# Side-chain changes at the interface between a nanobody and a DUF7296 protein

The surface that the binder covers on the DUF7296 domain-containing protein of Paracoccus sulfuroxidans consists of a helix and neighbouring loops. The helix is acidic at one end and hydrophobic further along, while the loops mix aromatic, nonpolar and charged side chains. No binding has been measured: every structure and effect described here is a computational prediction.

Target sequence: MMFYTFNQNNTGGAFDLTEALTHFVIVEAESADEANAKLIALGGYFDGCSIGRDCWCCGDRWYPAREGEGSDAPEVYDRHPRDYDAGEYSKRWMPAGKEIVVHHEGKPAEWF

Starting binder, a 116-residue nanobody: EVQLVESGGGLVQAGGSLRLSCAASGSTSSYKIMGWYRQAPGKQRVVVASIVSSGSAYYSNSVKGRFTISRDNAKNTVYLQMNSLKPEDTAVYYCWLWTSDERMYWGQGTQVTVSS

This is the structural model for those sequences.
Amino acid sequence: MMFYTFNQNNTGGAFDLTEALTHFVIVEAESADEANAKLIALGGYFDGCSIGRDCWCCGDRWYPAREGEGSDAPEVYDRHPRDYDAGEYSKRWMPAGKEIVVHHEGKPAEWF
Amino acid sequence: EVQLVESGGGLVQAGGSLRLSCAASGSTSSYKIMGWYRQAPGKQRVVVASIVSSGSAYYSNSVKGRFTISRDNAKNTVYLQMNSLKPEDTAVYYCWLWTSDERMYWGQGTQVTVSS
Repeated sequence: MMFYTFNQNNTGGAFDLTEALTHFVIVEAESADEANAKLIALGGYFDGCSIGRDCWCCGDRWYPAREGEGSDAPEVYDRHPRDYDAGEYSKRWMPAGKEIVVHHEGKPAEWF
Repeated sequence: EVQLVESGGGLVQAGGSLRLSCAASGSTSSYKIMGWYRQAPGKQRVVVASIVSSGSAYYSNSVKGRFTISRDNAKNTVYLQMNSLKPEDTAVYYCWLWTSDERMYWGQGTQVTVSS
């Protein structure tokens, strides 16, 4: 099992925020294909400009994970989410609180 | 050019079952992820389920425990077994696929109507 990080763009000037989706979404999966399938099941989507959900000026909100991009632990910019101060990343676009979610296999999700 | 053909939609009473099928053709790229979205009248398309080529399946919360996705890699076909149907499941169901060259393709849709 590896961890795959999805960094959503703020397409249209905002992040798409739900219980399952934050600025950085990390999923535990056996492969990039499984990670991508998990993100879609959580409410993500790919090819957003081509399918009319995202603005061409801002680009796609989500990009797929690729083979070899998995890490042994949850990481954002090569650092574990617990090692960041609250609000350090997304201060401008998000309320204080949850910037990162980790979706574990067989365990509850964790927010950071 | 990839073509997707859905079948199996129709009218069914609440509590009933339907099985959707979708056959993909026309590409030499591998079909890495296949799945289903649905669109109710006046609403956006929303995810229903997805399945990777290894057979791992993922579901939206609204259908977990009621719907089962499966695929036949030899036929490039994805299925959606829909049990315990509710009027809220009424929608056009779109098959979709994600290819190894990172393109998303959609089917034309099949209507599912669940009467109370």

Numbering runs sequentially along each chain and follows no antibody scheme. Each variant is built on, and compared with, the best design so far, called the template. All changes are in the binder.

## E102Y

E102, in CDR3, forms a salt bridge with target R66. The tyrosine variant is probably indistinguishable from the template in predicted affinity and is not kept. Y102 packs against target P64 and R66, while binder V47 loses target A41 and the backbone of binder M104 loses its hydrogen bond to target D47. The new packing may roughly offset these losses and that of the charge pair.

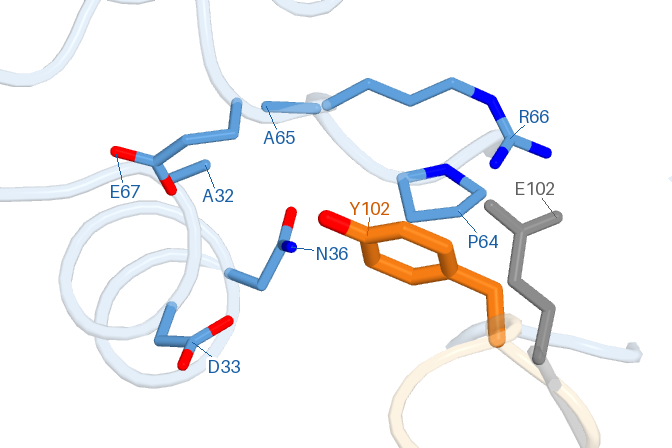
E102Y near target P64, R66 and E67, with the old side chain in gray, the new one in orange and target residues in blue. In every panel, a dashed line is a polar contact in that particular model; the text counts only contacts that most of the models share.

## S54E

S54, in CDR2, only grazes target E34. Glutamate here is predicted to leave binding about the same, and the template stands. E54 brings its negative charge close to target D33, and binder Y37 picks up contact with target I40. Any repulsion seems mild, perhaps because the position lies at the rim of the interface.

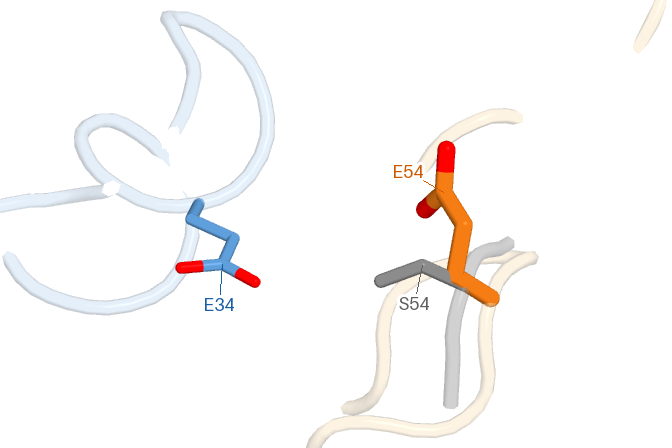
S54E beside target E34.

## S50K+S56E+Y58F

These CDR2 residues face the target helix: S50 hydrogen-bonds to the backbone of A37, S56 hydrogen-bonds to and rests against E34, and Y58 lies on E34, A37 and K38. With the changes built in, the target is expected to find the binder a far looser partner. No reliable binding mode emerges. A long lysine could crowd the helix and a glutamate could repel E34, but neither effect is isolated.

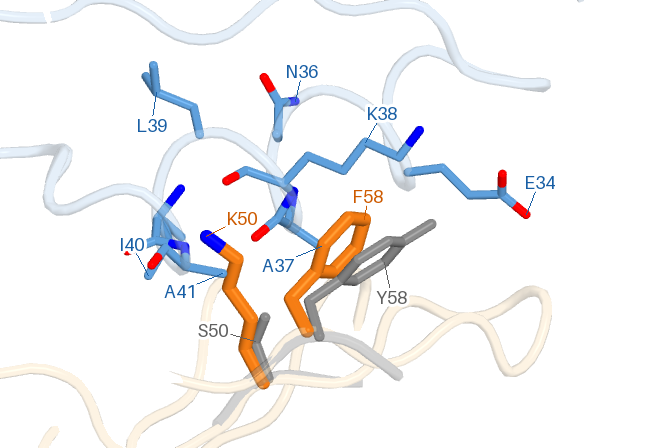
S50K and Y58F, laid onto the template's pose, near target E34, A37 and K38.

## S50D+V52Q+Y58F

S50 and Y58 are changed again, now with V52, which packs against target D33 and E34. This variant loses much of its predicted affinity, and its placement on the target is uncertain. An added acid and the loss of a compact nonpolar side chain may both suit this helix poorly. Y58F is shared with the previous variant, but that does not establish it as the cause.

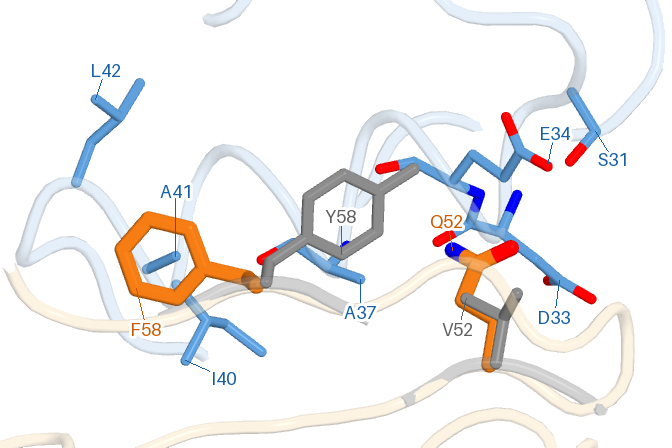
Y58F and V52Q, laid onto the template's pose, near target D33, E34 and A37.

## V52R

Here only the valine resting on target D33 and E34 is replaced. With arginine, the computed affinity falls sharply, and the model finds no dependable arrangement of the complex. A positive charge might seem a natural partner for these acids, but the site probably needs a compact side chain that fits close against the helix.

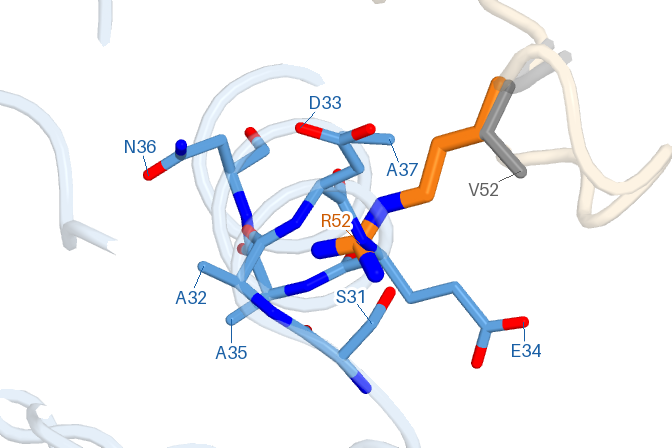
V52R, laid onto the template's pose, near target D33 and E34.

## S100D

S100, in CDR3, makes no lasting contact with the target. Compared with the template, the aspartate variant shows essentially no change in predicted affinity and is set aside. D100 also stays clear of the target, which presumably explains the indifference, although binder Y37 gains contact with target I40.

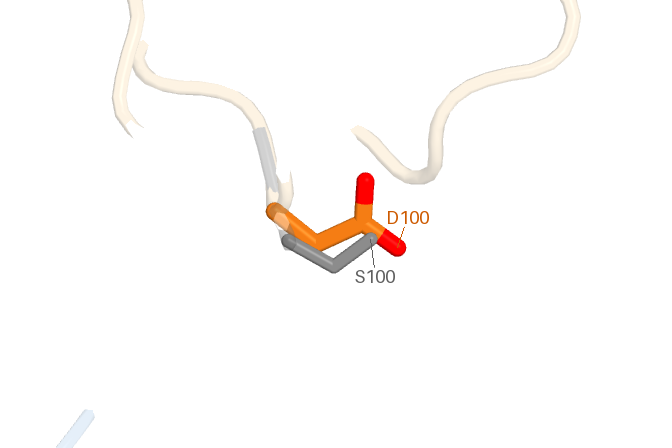
S100D, with no target residue near enough to be drawn.

## K32L+S54W+W98L

K32, in CDR1, packs against target D33 and forms a salt bridge with it. S54 skims target E34, and W98, in CDR3, rests on target F46 and P64. The combination probably binds far more loosely than the template, according to the prediction, which yields no trustworthy complex. Removing the charge partner of D33 is a plausible cause, though the contributions cannot be separated here.

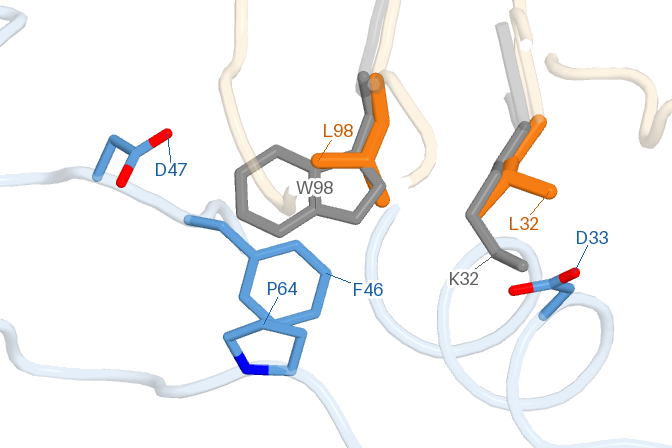
W98L and K32L with target D33, F46 and P64.

## M104S

M104, in CDR3, holds target D47 through a backbone hydrogen bond. Serine is predicted to strengthen binding, and this variant becomes the template. S104 keeps the backbone bond and also packs against D47. A small polar side chain may let the loop settle closer to the aspartate than methionine allows.

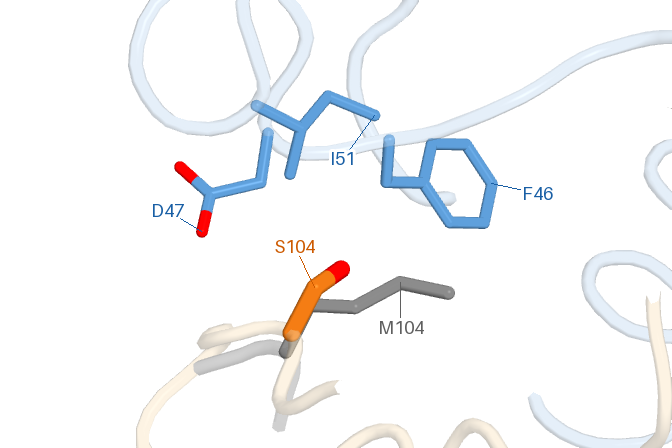
M104S near target F46, D47 and I51.

## K32R+V52I+E102Y

In the new template, K32 pairs with target D33, V52 packs on D33 and E34, and E102 touches P64 while forming its salt bridge with R66. Once these changes are made, the target is expected to find the binder a tighter partner, and all three are carried forward.

R32 keeps D33 and extends a salt bridge to target E67, as suits arginine's reach and broad charged group. I52 preserves the valine's contacts, and Y102 lies against P64 and R66. Elsewhere, framework Q44 hydrogen-bonds to and packs on target R53, and W98 reaches target N36. Binder I33 and V47 lose their packing on target N36 and A41, respectively, and S56 loses its bond to E34. The added salt bridge is an appealing explanation, especially as E102Y alone was neutral earlier, but the gain belongs to the set.

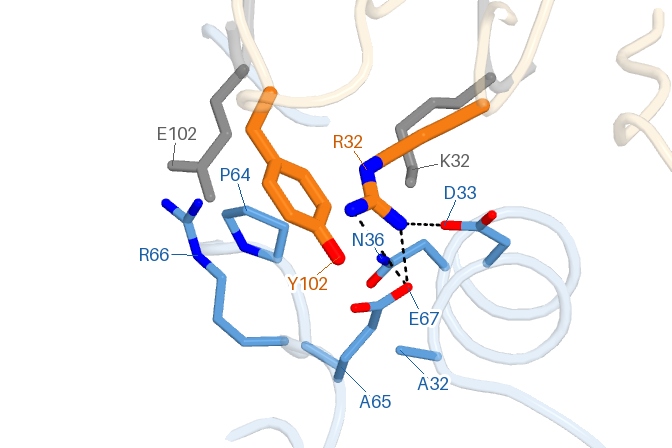
E102Y and K32R with target D33, P64, R66 and E67.

## I33Q+Y58R+S104H

I33, in CDR1, now only brushes target D33, N36 and A37. Y58 hydrogen-bonds to target E34 and packs along E34, A37 and K38, while S104 hydrogen-bonds to D47. The variant suffers a large loss of predicted affinity and has no well-defined position on the target. Arginine would replace a flat ring with a positive charge beside K38, and histidine may crowd D47, though any of the changes could be responsible.

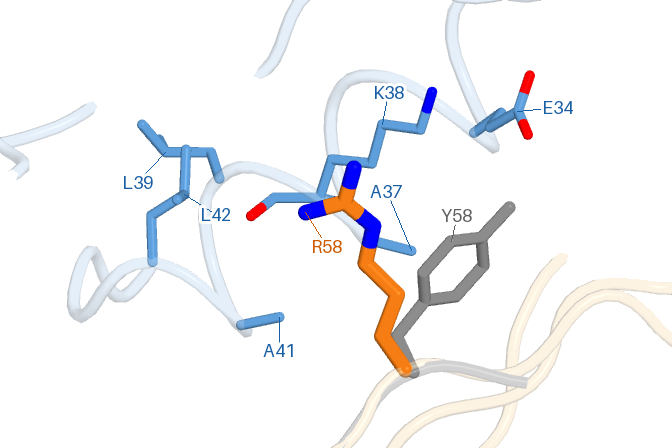
Y58R, laid onto the template's pose, near target E34, A37 and K38.

## W98L

W98 spans target N36, F46 and P64. With leucine in its place, the modelled affinity rises markedly, and the change enters the template. L98 itself retains only P64, but binder W96 now packs on F46 and I33 regains N36. Binder S104 trades its hydrogen bond with D47 for packing.

The tryptophan may have been too bulky, keeping its neighbours from seating against the target. The result also suggests that the loss with K32L+S54W+W98L came from the other changes, although that template differed.

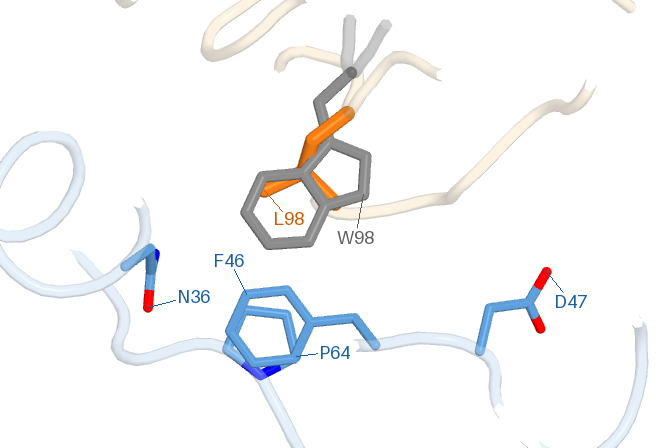
W98L among target N36, F46 and P64.

## S100K

S100 still has no stable contact with the target. The lysine variant is probably indistinguishable from the template in computed affinity and is not retained. K100 finds no partner either. Since both charges are tolerated, this position likely faces solvent.

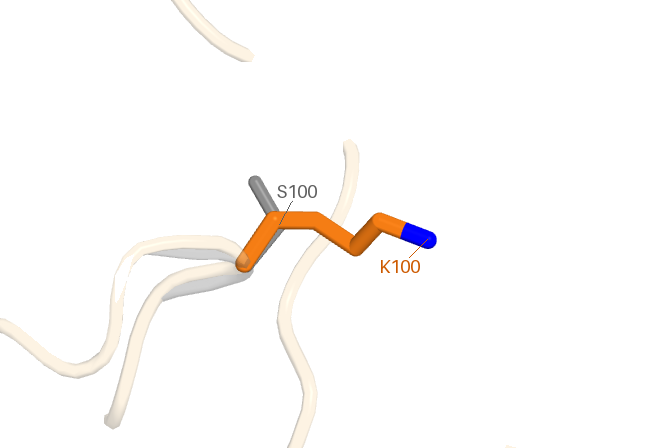
S100K, with no target residue within drawing range.

## R32N+S50L+Y102D

R32 bridges target D33 and E67, and S50 now lies only lightly against A37. Y102 packs on target P64 and R66 and hydrogen-bonds to the backbone of E67. Together, the changes are predicted to weaken binding greatly.

N32 hydrogen-bonds to and packs on D33 but forms no salt bridge. L50 packs on target A37 and I40, I33 gains A37, and D102 pairs with R66 while still touching it and P64. The links to E67 vanish, as do the hydrogen bonds from framework R45 to target R53 and from W106 to D47. The new contacts apparently cannot make up for these scattered losses.

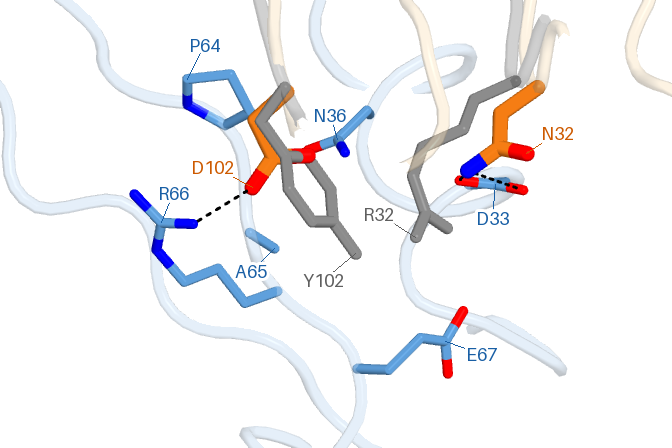
Y102D and R32N with target D33, P64, R66 and E67.

## W96I

W96, at the base of CDR3, packs on target I40 and F46. With isoleucine there, the target is expected to find the binder a much looser partner. I96 has no persistent contact with the target. Binder I33 and Y37 pick up I40, and I33 also A37, but framework Q44 loses target R53 and R45 loses I51. Hydrophobicity alone seems insufficient: the indole's breadth is probably needed to span this patch and keep the framework seated.

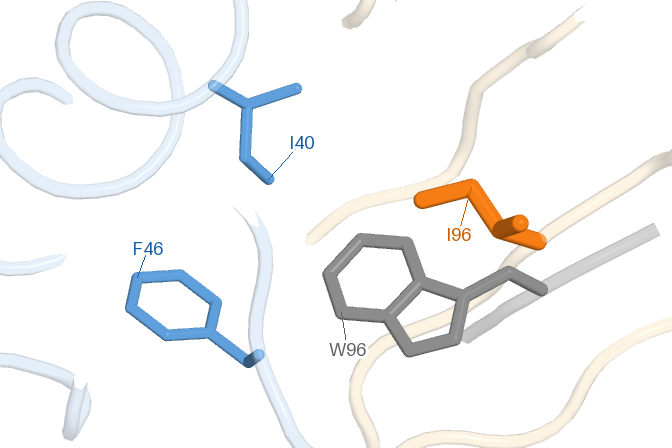
W96I with target I40 and F46.

## S104R

S104 packs against target D47. The arginine variant loses a great deal of predicted affinity. R104 still touches D47 and even forms a salt bridge with it, so the contacts do not explain the loss. Given that serine also outperforms methionine, the position may simply favor a small residue.

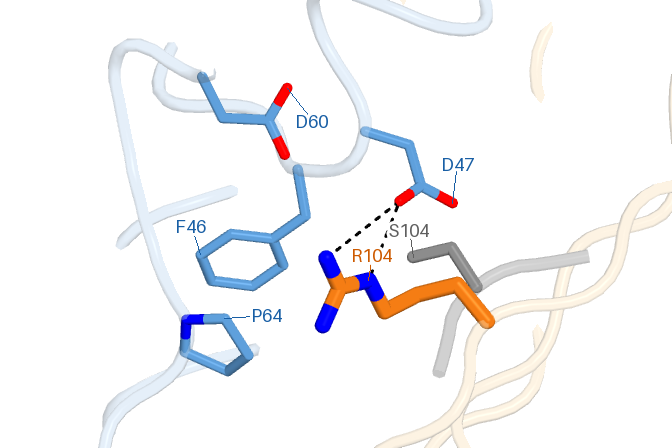
S104R near target F46, D47 and P64.

## R32E+Y59R+Y102K

R32 pairs with target D33 and E67, Y59 in CDR2 scarcely reaches A41, and Y102 contacts P64, R66 and the E67 backbone. With these changes, the computed affinity falls steeply, and no convincing docked structure remains. E32 would face acids and K102 would face R66, so like-charge repulsion is a reasonable inference, though no single change is isolated.

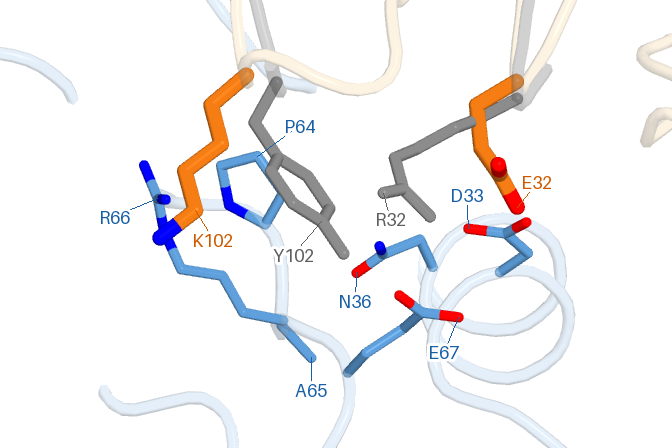
Y102K and R32E, laid onto the template's pose, near target D33, R66 and E67.

## D101Y+Y102D+S104Y

Within CDR3, D101 makes marginal contact with target R66, Y102 lies on P64 and R66 and bonds to the E67 backbone, and S104 rests on D47. Relative to the template, this variant shows a loss of predicted affinity and is not kept.

Y101 finds no steady partner, D102 is left with a salt bridge to R66, and Y104 packs on target F46 and D47. Binder R32 gains a hydrogen bond to the backbone of target A65 and I33 packs on D33, but Q44 loses its hydrogen bond to R53. Giving up the ring at 102 and adding bulk at 104 may each contribute.

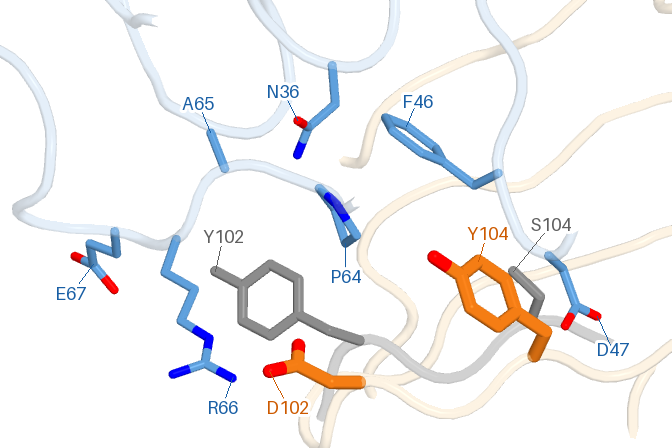
Y102D and S104Y with target F46, D47, P64 and R66.

## The resulting design

The best design overall carries K32R+V52I+W98L+E102Y+M104S. It is predicted to bind far better than the starting nanobody, with a confidently modelled interface.

Its sequence: EVQLVESGGGLVQAGGSLRLSCAASGSTSSYRIMGWYRQAPGKQRVVVASIISSGSAYYSNSVKGRFTISRDNAKNTVYLQMNSLKPEDTAVYYCWLLTSDYRSYWGQGTQVTVSS

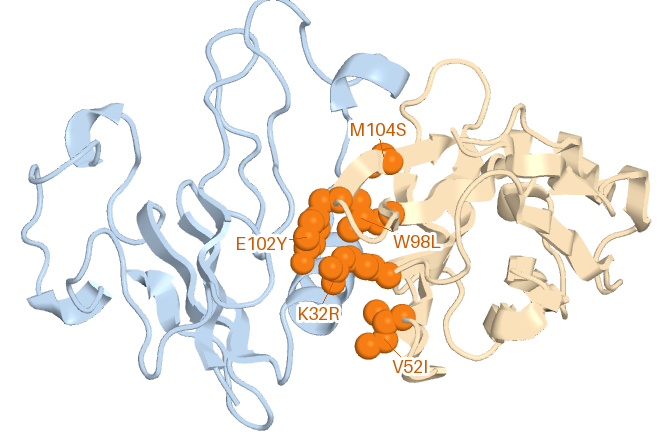
The final complex, with the target in pale blue, the binder in pale orange and side chains that differ from the start as orange spheres.

## What this target wants from a binder

The predictions favor a large aromatic residue at binder position 96, covering target I40 and F46, alongside a smaller aliphatic one at 98, against P64. They favor a small residue at 104, beside D47. These preferences rest on single changes and are the best supported.

The evidence for other positions comes largely from combinations. It points to a positive side chain at 32, with arginine reaching both target D33 and E67, a compact branched residue at 52, and tyrosine at 102 along P64 and R66. Binder I33 and Y58 line the helix, and every variant altering S50 or Y58 fares much worse, though always with other changes present. The framework completes the modelled interface, with Q44 and R45 on target R53, V47 on I40, R45 and W106 on I51, and W106 bonded to D47.

Position 100 tolerates either charge, and 54 tolerates glutamate. The predictions argue against replacing W96 with a smaller aliphatic residue, against removing or reversing the charge at 32, and against arginine at 52 or 104, where a nearby target acid is not enough to make a long, positive side chain welcome.